# Designing a nanobody against a BrnT family toxin

The target is a BrnT family toxin from Actinomycetes: MGFEWPDWAIAHLVGVEPSEVRQVLAASRRWPRPAFDGQVAVLTVWGRTTAGRPLIVVTRQRDDWTWVIIGARALRAEELAQFEEWESGNTA

The starting nanobody, numbered sequentially along its chain: QLQLVESGGGLVQAGGSMRLSCAASGSISNYAMGWHRQAPGKQRELVAAIFNTVTVYDDSVKGRFTISRDNTKNTVYLQMNSLKVEDTAVYYCARLRSILTGSSYWGQGTQVTVSS

All structures and binding changes here are computed predictions rather than measurements.

## Design 1

The binder, which has no reliably modelled contacts yet, changes phenylalanine 51 to glycine in CDR2 and serine 104 to asparagine in CDR3. True or false: predicted binding weakens?

True. Neither version docks convincingly, so contacts cannot explain why.

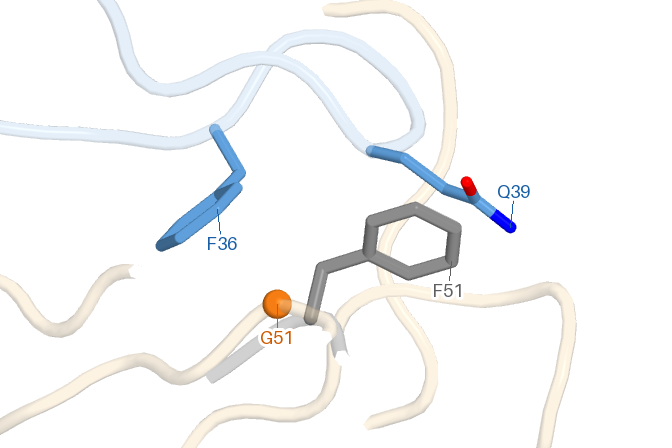
Phenylalanine 51 to glycine near target Phe36 and Gln39, with the old side chain gray, the new orange and target residues blue. The close-ups each come from a single predicted structure, whose polar contacts are dashed; the text counts only contacts that most of the models share.

## Design 2

Changing the starting binder's phenylalanine 51 to methionine and threonine 101 to tryptophan (CDR3) would impair recognition. True?

Yes, modelled recognition suffers. The binder's placement stays uncertain, and the start remains the running best.

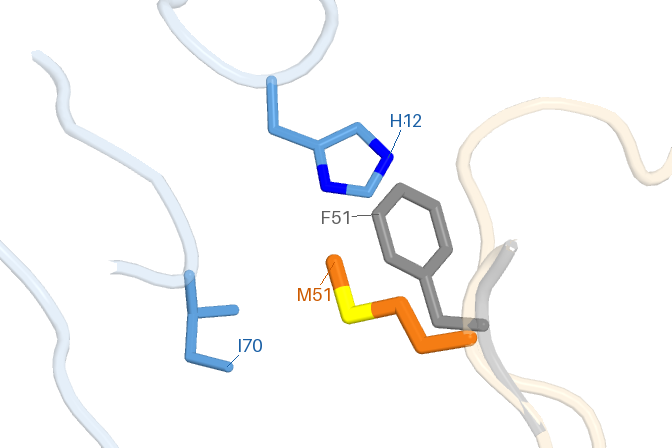
Phenylalanine 51 to methionine near target His12 and Ile70, with the old binder overlaid on the new pose.

## Design 3

Say CDR2 changes isoleucine 50 to tryptophan and phenylalanine 51 to serine. Gain, loss, or no real change in binding?

A predicted loss. Moving the aromatic bulk one position earlier yields no dependable interface.

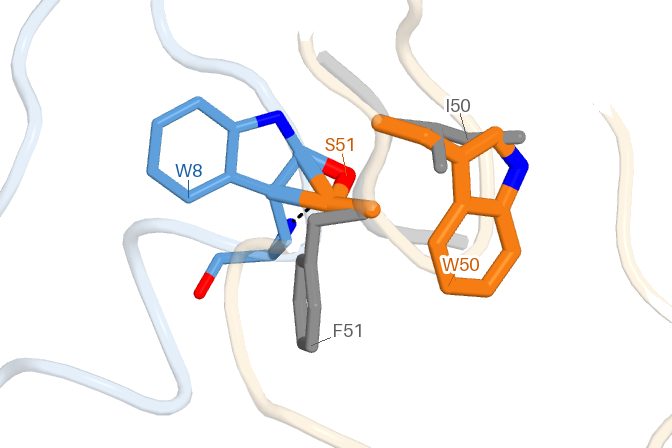
Isoleucine 50 to tryptophan and phenylalanine 51 to serine near target Trp8, with the old binder overlaid on the new pose.

## Design 4

Is binding preserved, improved, or reduced after changing serine 98 to threonine and leucine 100 to tyrosine in CDR3?

Reduced, in the model. Both side chains grow, but where they sit against the target is unresolved.

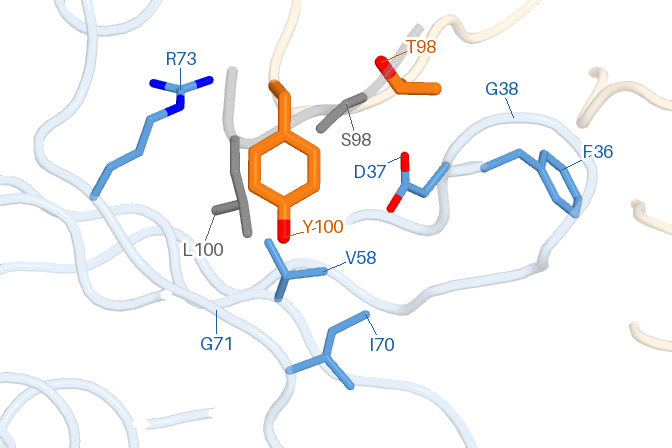
Serine 98 to threonine and leucine 100 to tyrosine near target Asp37, Val58 and Arg73.

## Design 5

How would you describe the impact on binding of isoleucine 50 to phenylalanine with serine 98 to aspartate?

Negative, by prediction. Adding a ring and a negative charge leaves the docking unsettled.

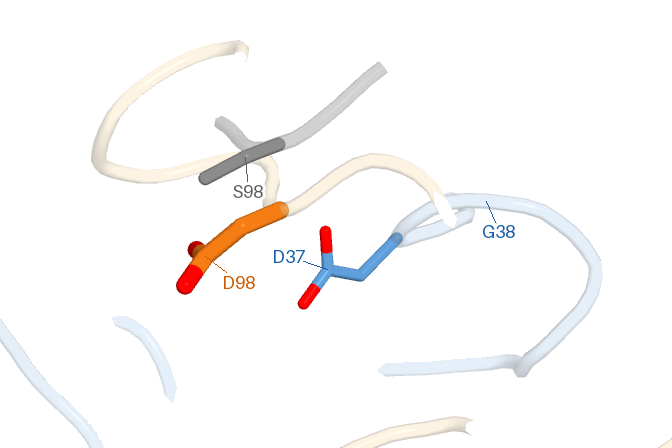
Serine 98 to aspartate near target Asp37 and Gly38.

## Design 6

Does changing arginine 97 to phenylalanine and glycine 102 to alanine in CDR3 give better affinity than the running best has?

No, expected affinity is poorer. The loop loses a charge and some flexibility, but no trustworthy structure links either to the result.

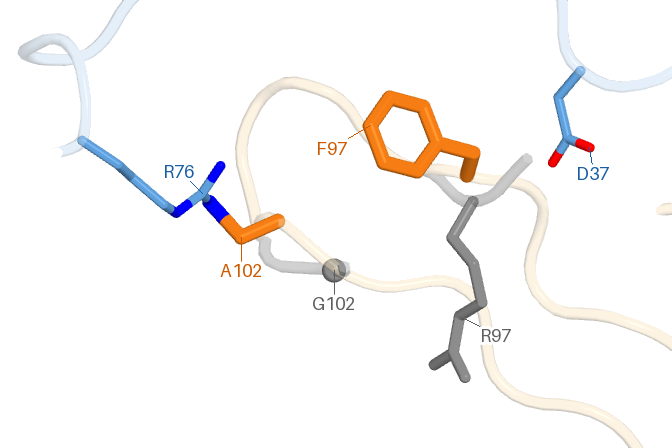
Arginine 97 to phenylalanine and glycine 102 to alanine near target Asp37 and Arg76.

## Design 7

True or false: valine 54 to phenylalanine (CDR2) with leucine 100 to glutamate loosens binding?

True, computed binding is looser. There are again no reliable contacts to interpret.

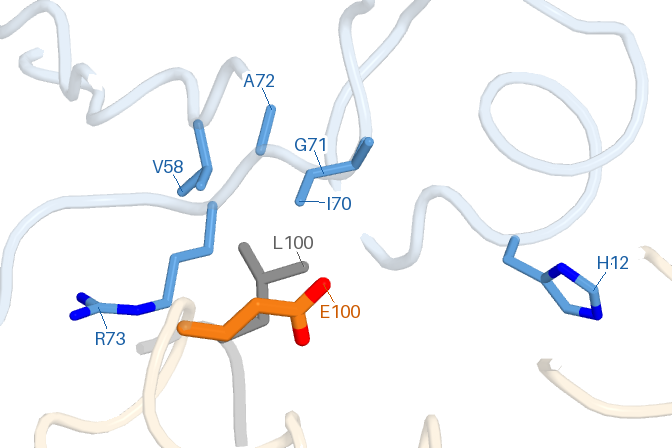
Leucine 100 to glutamate near target His12, Val58 and Arg73.

## Design 8

Phenylalanine 51 to histidine with serine 103 to threonine (CDR3) would impair recognition. Is that so?

It is, according to the prediction. With the binder's orientation in doubt, the cause is unclear.

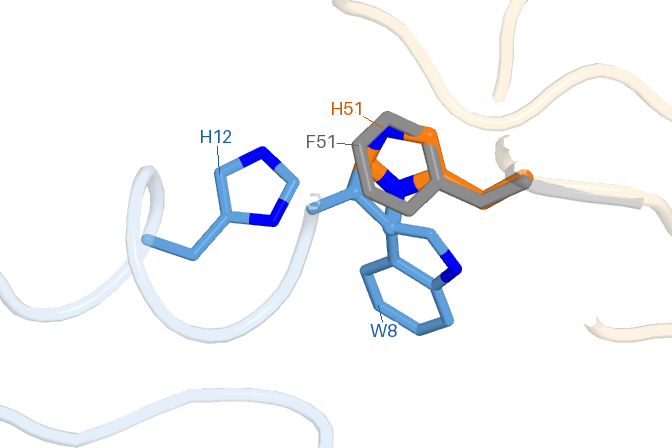
Phenylalanine 51 to histidine near target Trp8 and His12, with the old binder overlaid on the new pose.

## Design 9

Suppose the replacements are phenylalanine 51 to leucine and serine 98 to valine. Gain, loss, or no real change?

A loss in modelled binding. These aliphatic side chains establish no clear binding mode, and the start is retained.

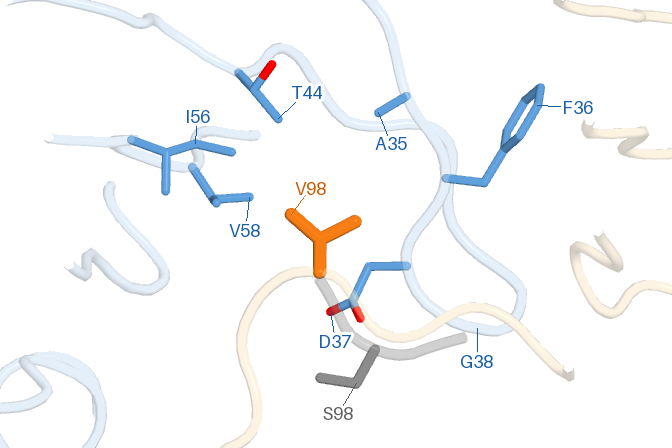
Serine 98 to valine near target Phe36, Asp37 and Gly38.

## Design 10

Is binding preserved, improved, or reduced following valine 56 to isoleucine (CDR2) and serine 104 to asparagine?

Greatly improved, the model predicts, and this becomes the running best. A credible interface appears, with binder Ile56 lying against target Pro34, Ala35 and Phe36. Isoleucine's extra carbon may fit this nonpolar stretch of strand more snugly. Binder Asn104 makes no consistent contact and also appears in design 1, so Ile56 is the likelier contributor, though neither is tested alone.

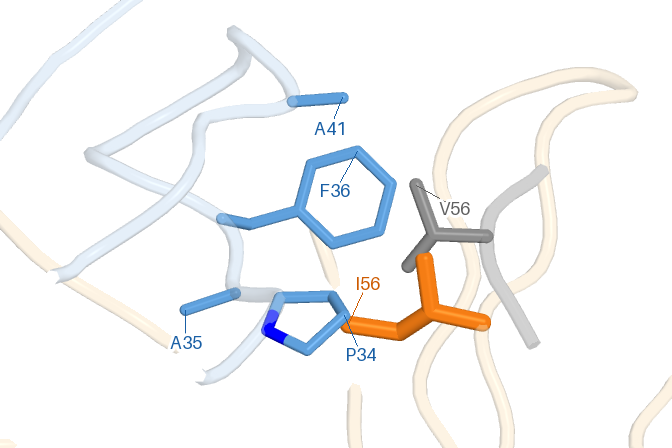
Valine 56 to isoleucine near target Pro34, Ala35, Phe36 and Ala41.

## Design 11

In the running best, Phe51 rests against target Phe36 and Gln39, while Arg97 forms a backbone-to-backbone hydrogen bond with target Gly38. How would you describe the impact of phenylalanine 51 to tyrosine with arginine 97 to threonine?

Positive for predicted binding, and both replacements carry forward. Tyr51 keeps the same partners while adding a hydroxyl, and Thr97 keeps the bond, which involves no side chain. These unchanged contacts do not explain the gain.

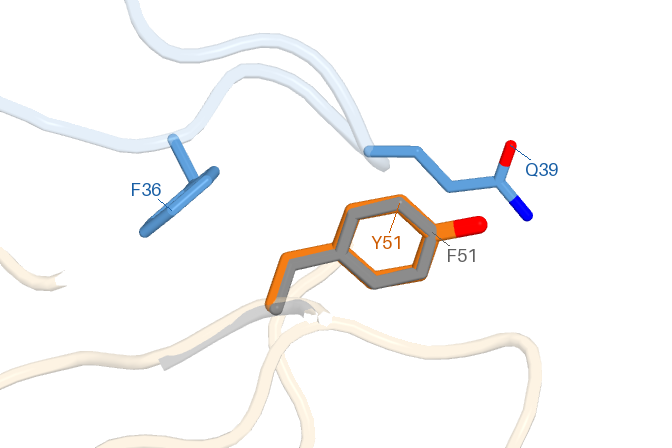
Phenylalanine 51 to tyrosine near target Phe36 and Gln39.

## Design 12

In CDR3, Leu96 only grazes target Phe36, and Ser98 brushes target Asp37 and Gly38. Does leucine 96 to tyrosine with serine 98 to lysine give better affinity?

Yes, computed affinity is better, making this the running best. Tyr96 now presses against Phe36, and Lys98 against Asp37. In the binder's framework, Gln43 gains contact with target Glu85, while Arg44 loses a backbone hydrogen bond to target Gln82. Aromatic packing and a positive charge beside an acidic residue could both help, but their effects cannot be separated.

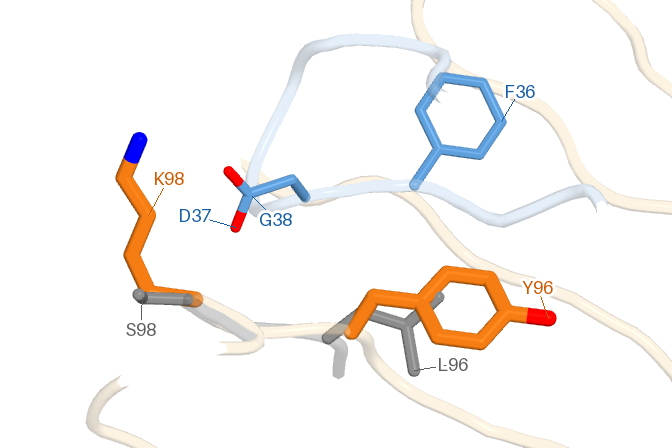
Leucine 96 to tyrosine and serine 98 to lysine near target Phe36, Asp37 and Gly38.

## Design 13

Binder Tyr51 touches target Phe36 and Gln39, and binder Leu100 nestles against target Val58, Gly71 and Ala72. True or false: tyrosine 51 to threonine with leucine 100 to threonine weakens binding?

True, predicted binding is far weaker, and the pair is dropped. The binder no longer docks reliably. Threonine may be too short and polar to replace the packing at one or both sites.

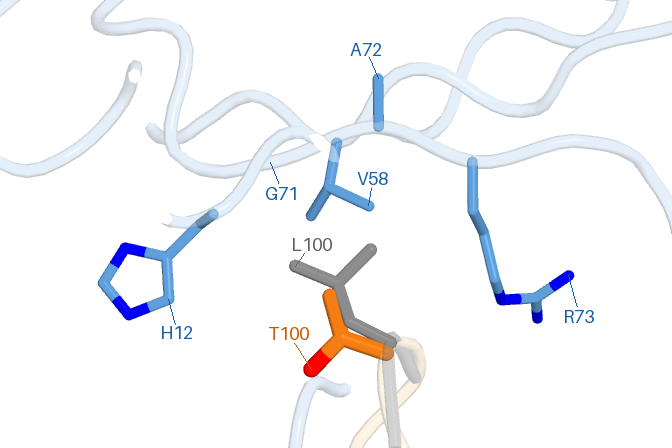
Leucine 100 to threonine near target Val58, Gly71 and Ala72.

## Design 14

In CDR3, Ile99 contacts target Phe36, Asp37 and Val58, with backbone hydrogen bonds to Asp37 and Arg73. Binder Gly102 makes another to target Arg76. Isoleucine 99 to asparagine with glycine 102 to tryptophan would impair recognition. True?

Yes, severely in the model, so the running best stands. No dependable interface remains. Polar asparagine may forfeit hydrophobic packing, or bulky tryptophan may distort the loop.

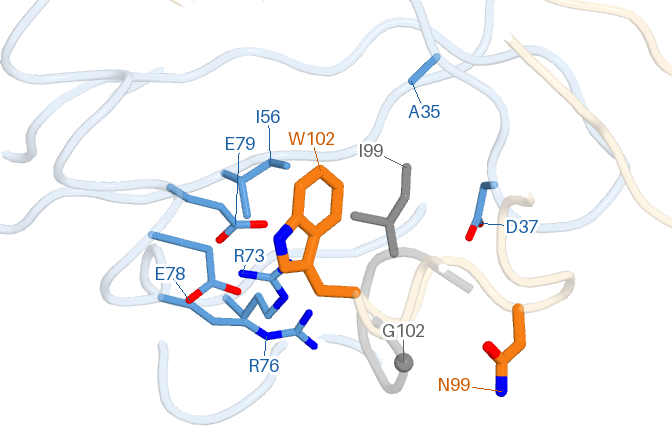
Isoleucine 99 to asparagine and glycine 102 to tryptophan, overlaid on the earlier pose near target Asp37, Arg73 and Arg76.

## Design 15

Binder Tyr51 still meets target Phe36 and Gln39, and Leu100 the patch around target Val58. Say we change tyrosine 51 to tryptophan and leucine 100 to isoleucine. Gain, loss, or no real change?

A large predicted loss, and neither is kept. Placement becomes uncertain although the residues remain aromatic and aliphatic, respectively. Shape probably matters: the larger ring, the branch nearer the backbone, or both may fit poorly.

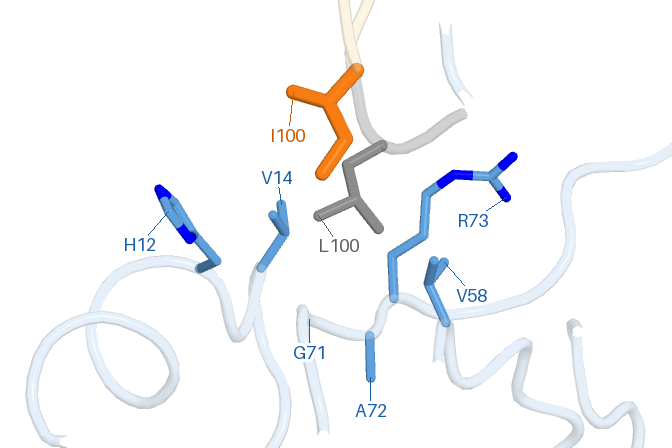
Leucine 100 to isoleucine, overlaid on the earlier pose near target Val58, Gly71 and Ala72.

## Design 16

Binder Tyr96 leans on target Phe36, and Gly102 has its backbone bond to target Arg76. Is binding preserved, improved, or reduced following tyrosine 96 to phenylalanine and glycine 102 to serine?

Roughly preserved, by prediction, leaving the running best unchanged. Phe96 meets target Ala35 and Phe36, and Ser102 keeps the bond. Elsewhere in the binder, Ser103 gains a hydrogen bond to Arg76, Ile56 trades target Ala35 for Ala41, and Leu100 loses target Val58. The hydroxyl at position 96 seems dispensable, though these shifts may offset one another.

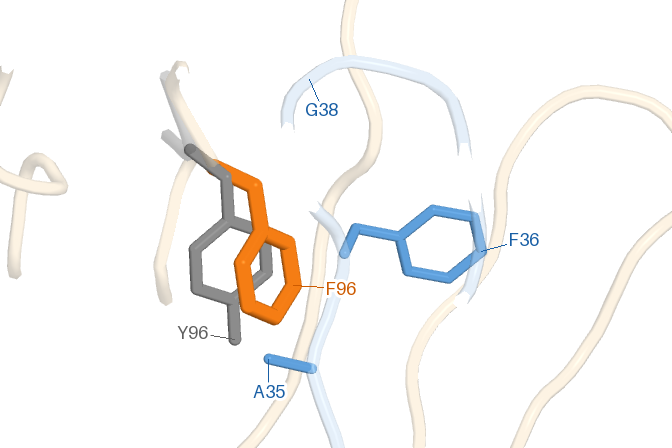
Tyrosine 96 to phenylalanine near target Ala35, Phe36 and Gly38.

## Design 17

Binder Val54 and Tyr96 both contact target Phe36. What is the impact of valine 54 to tyrosine with tyrosine 96 to leucine?

Negative for expected binding, so both are discarded. Tyr54 still reaches Phe36, but Leu96 has no lasting contact. Together with designs 12 and 16, this suggests that position 96 benefits from a ring, although extra bulk at 54 could also hurt.

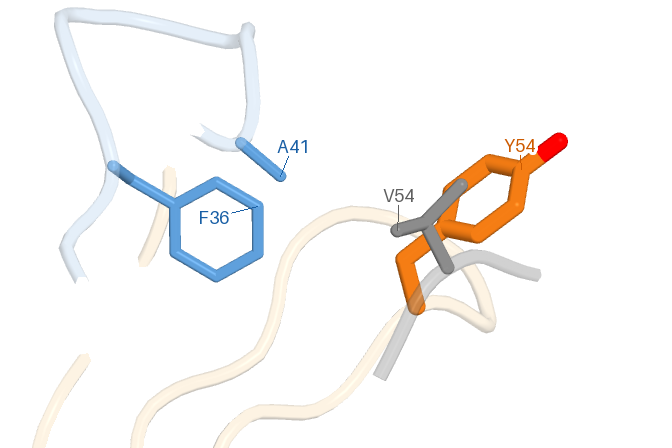
Valine 54 to tyrosine near target Phe36 and Ala41.

## What the target wants from a binder

The overall best is design 12: QLQLVESGGGLVQAGGSMRLSCAASGSISNYAMGWHRQAPGKQRELVAAIYNTVTIYDDSVKGRFTISRDNTKNTVYLQMNSLKVEDTAVYYCARYTKILTGSNYWGQGTQVTVSS

It carries Tyr51, Ile56, Tyr96, Thr97, Lys98 and Asn104 as replacements. Its predicted binding is far better than the start's, with moderate confidence in the interface.

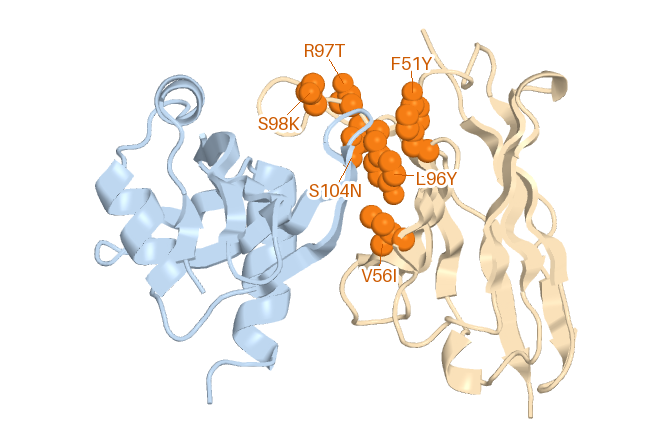
The final complex, with the target pale blue, the binder pale orange and side chains differing from the start as orange spheres.

The predictions favor surrounding target Phe36 with nonpolar and aromatic side chains. The binder supplies small Ala32 and Ala49, aliphatic Val54, Ile56 and Ile99, tyrosine at 51, and tyrosine or possibly phenylalanine at 96. Nearby, the best model places leucine at 100 against target Val58, Gly71 and Ala72, and lysine at 98 beside target Asp37.

They also favor loops that preserve the backbone hydrogen bonds from binder to target: Asn30 to Gln39, Thr97 to Gly38, Ile99 to Asp37 and Arg73, and Gly102 to Arg76. Position 102 appears to suit a small residue, either glycine or serine.

The predictions disfavor shrinking or reshaping binder residues 51 and 100 together, pairing a polar 99 with a bulky 102, and removing the ring at 96 while enlarging 54. Because every replacement comes paired, preferences at single positions remain inferences.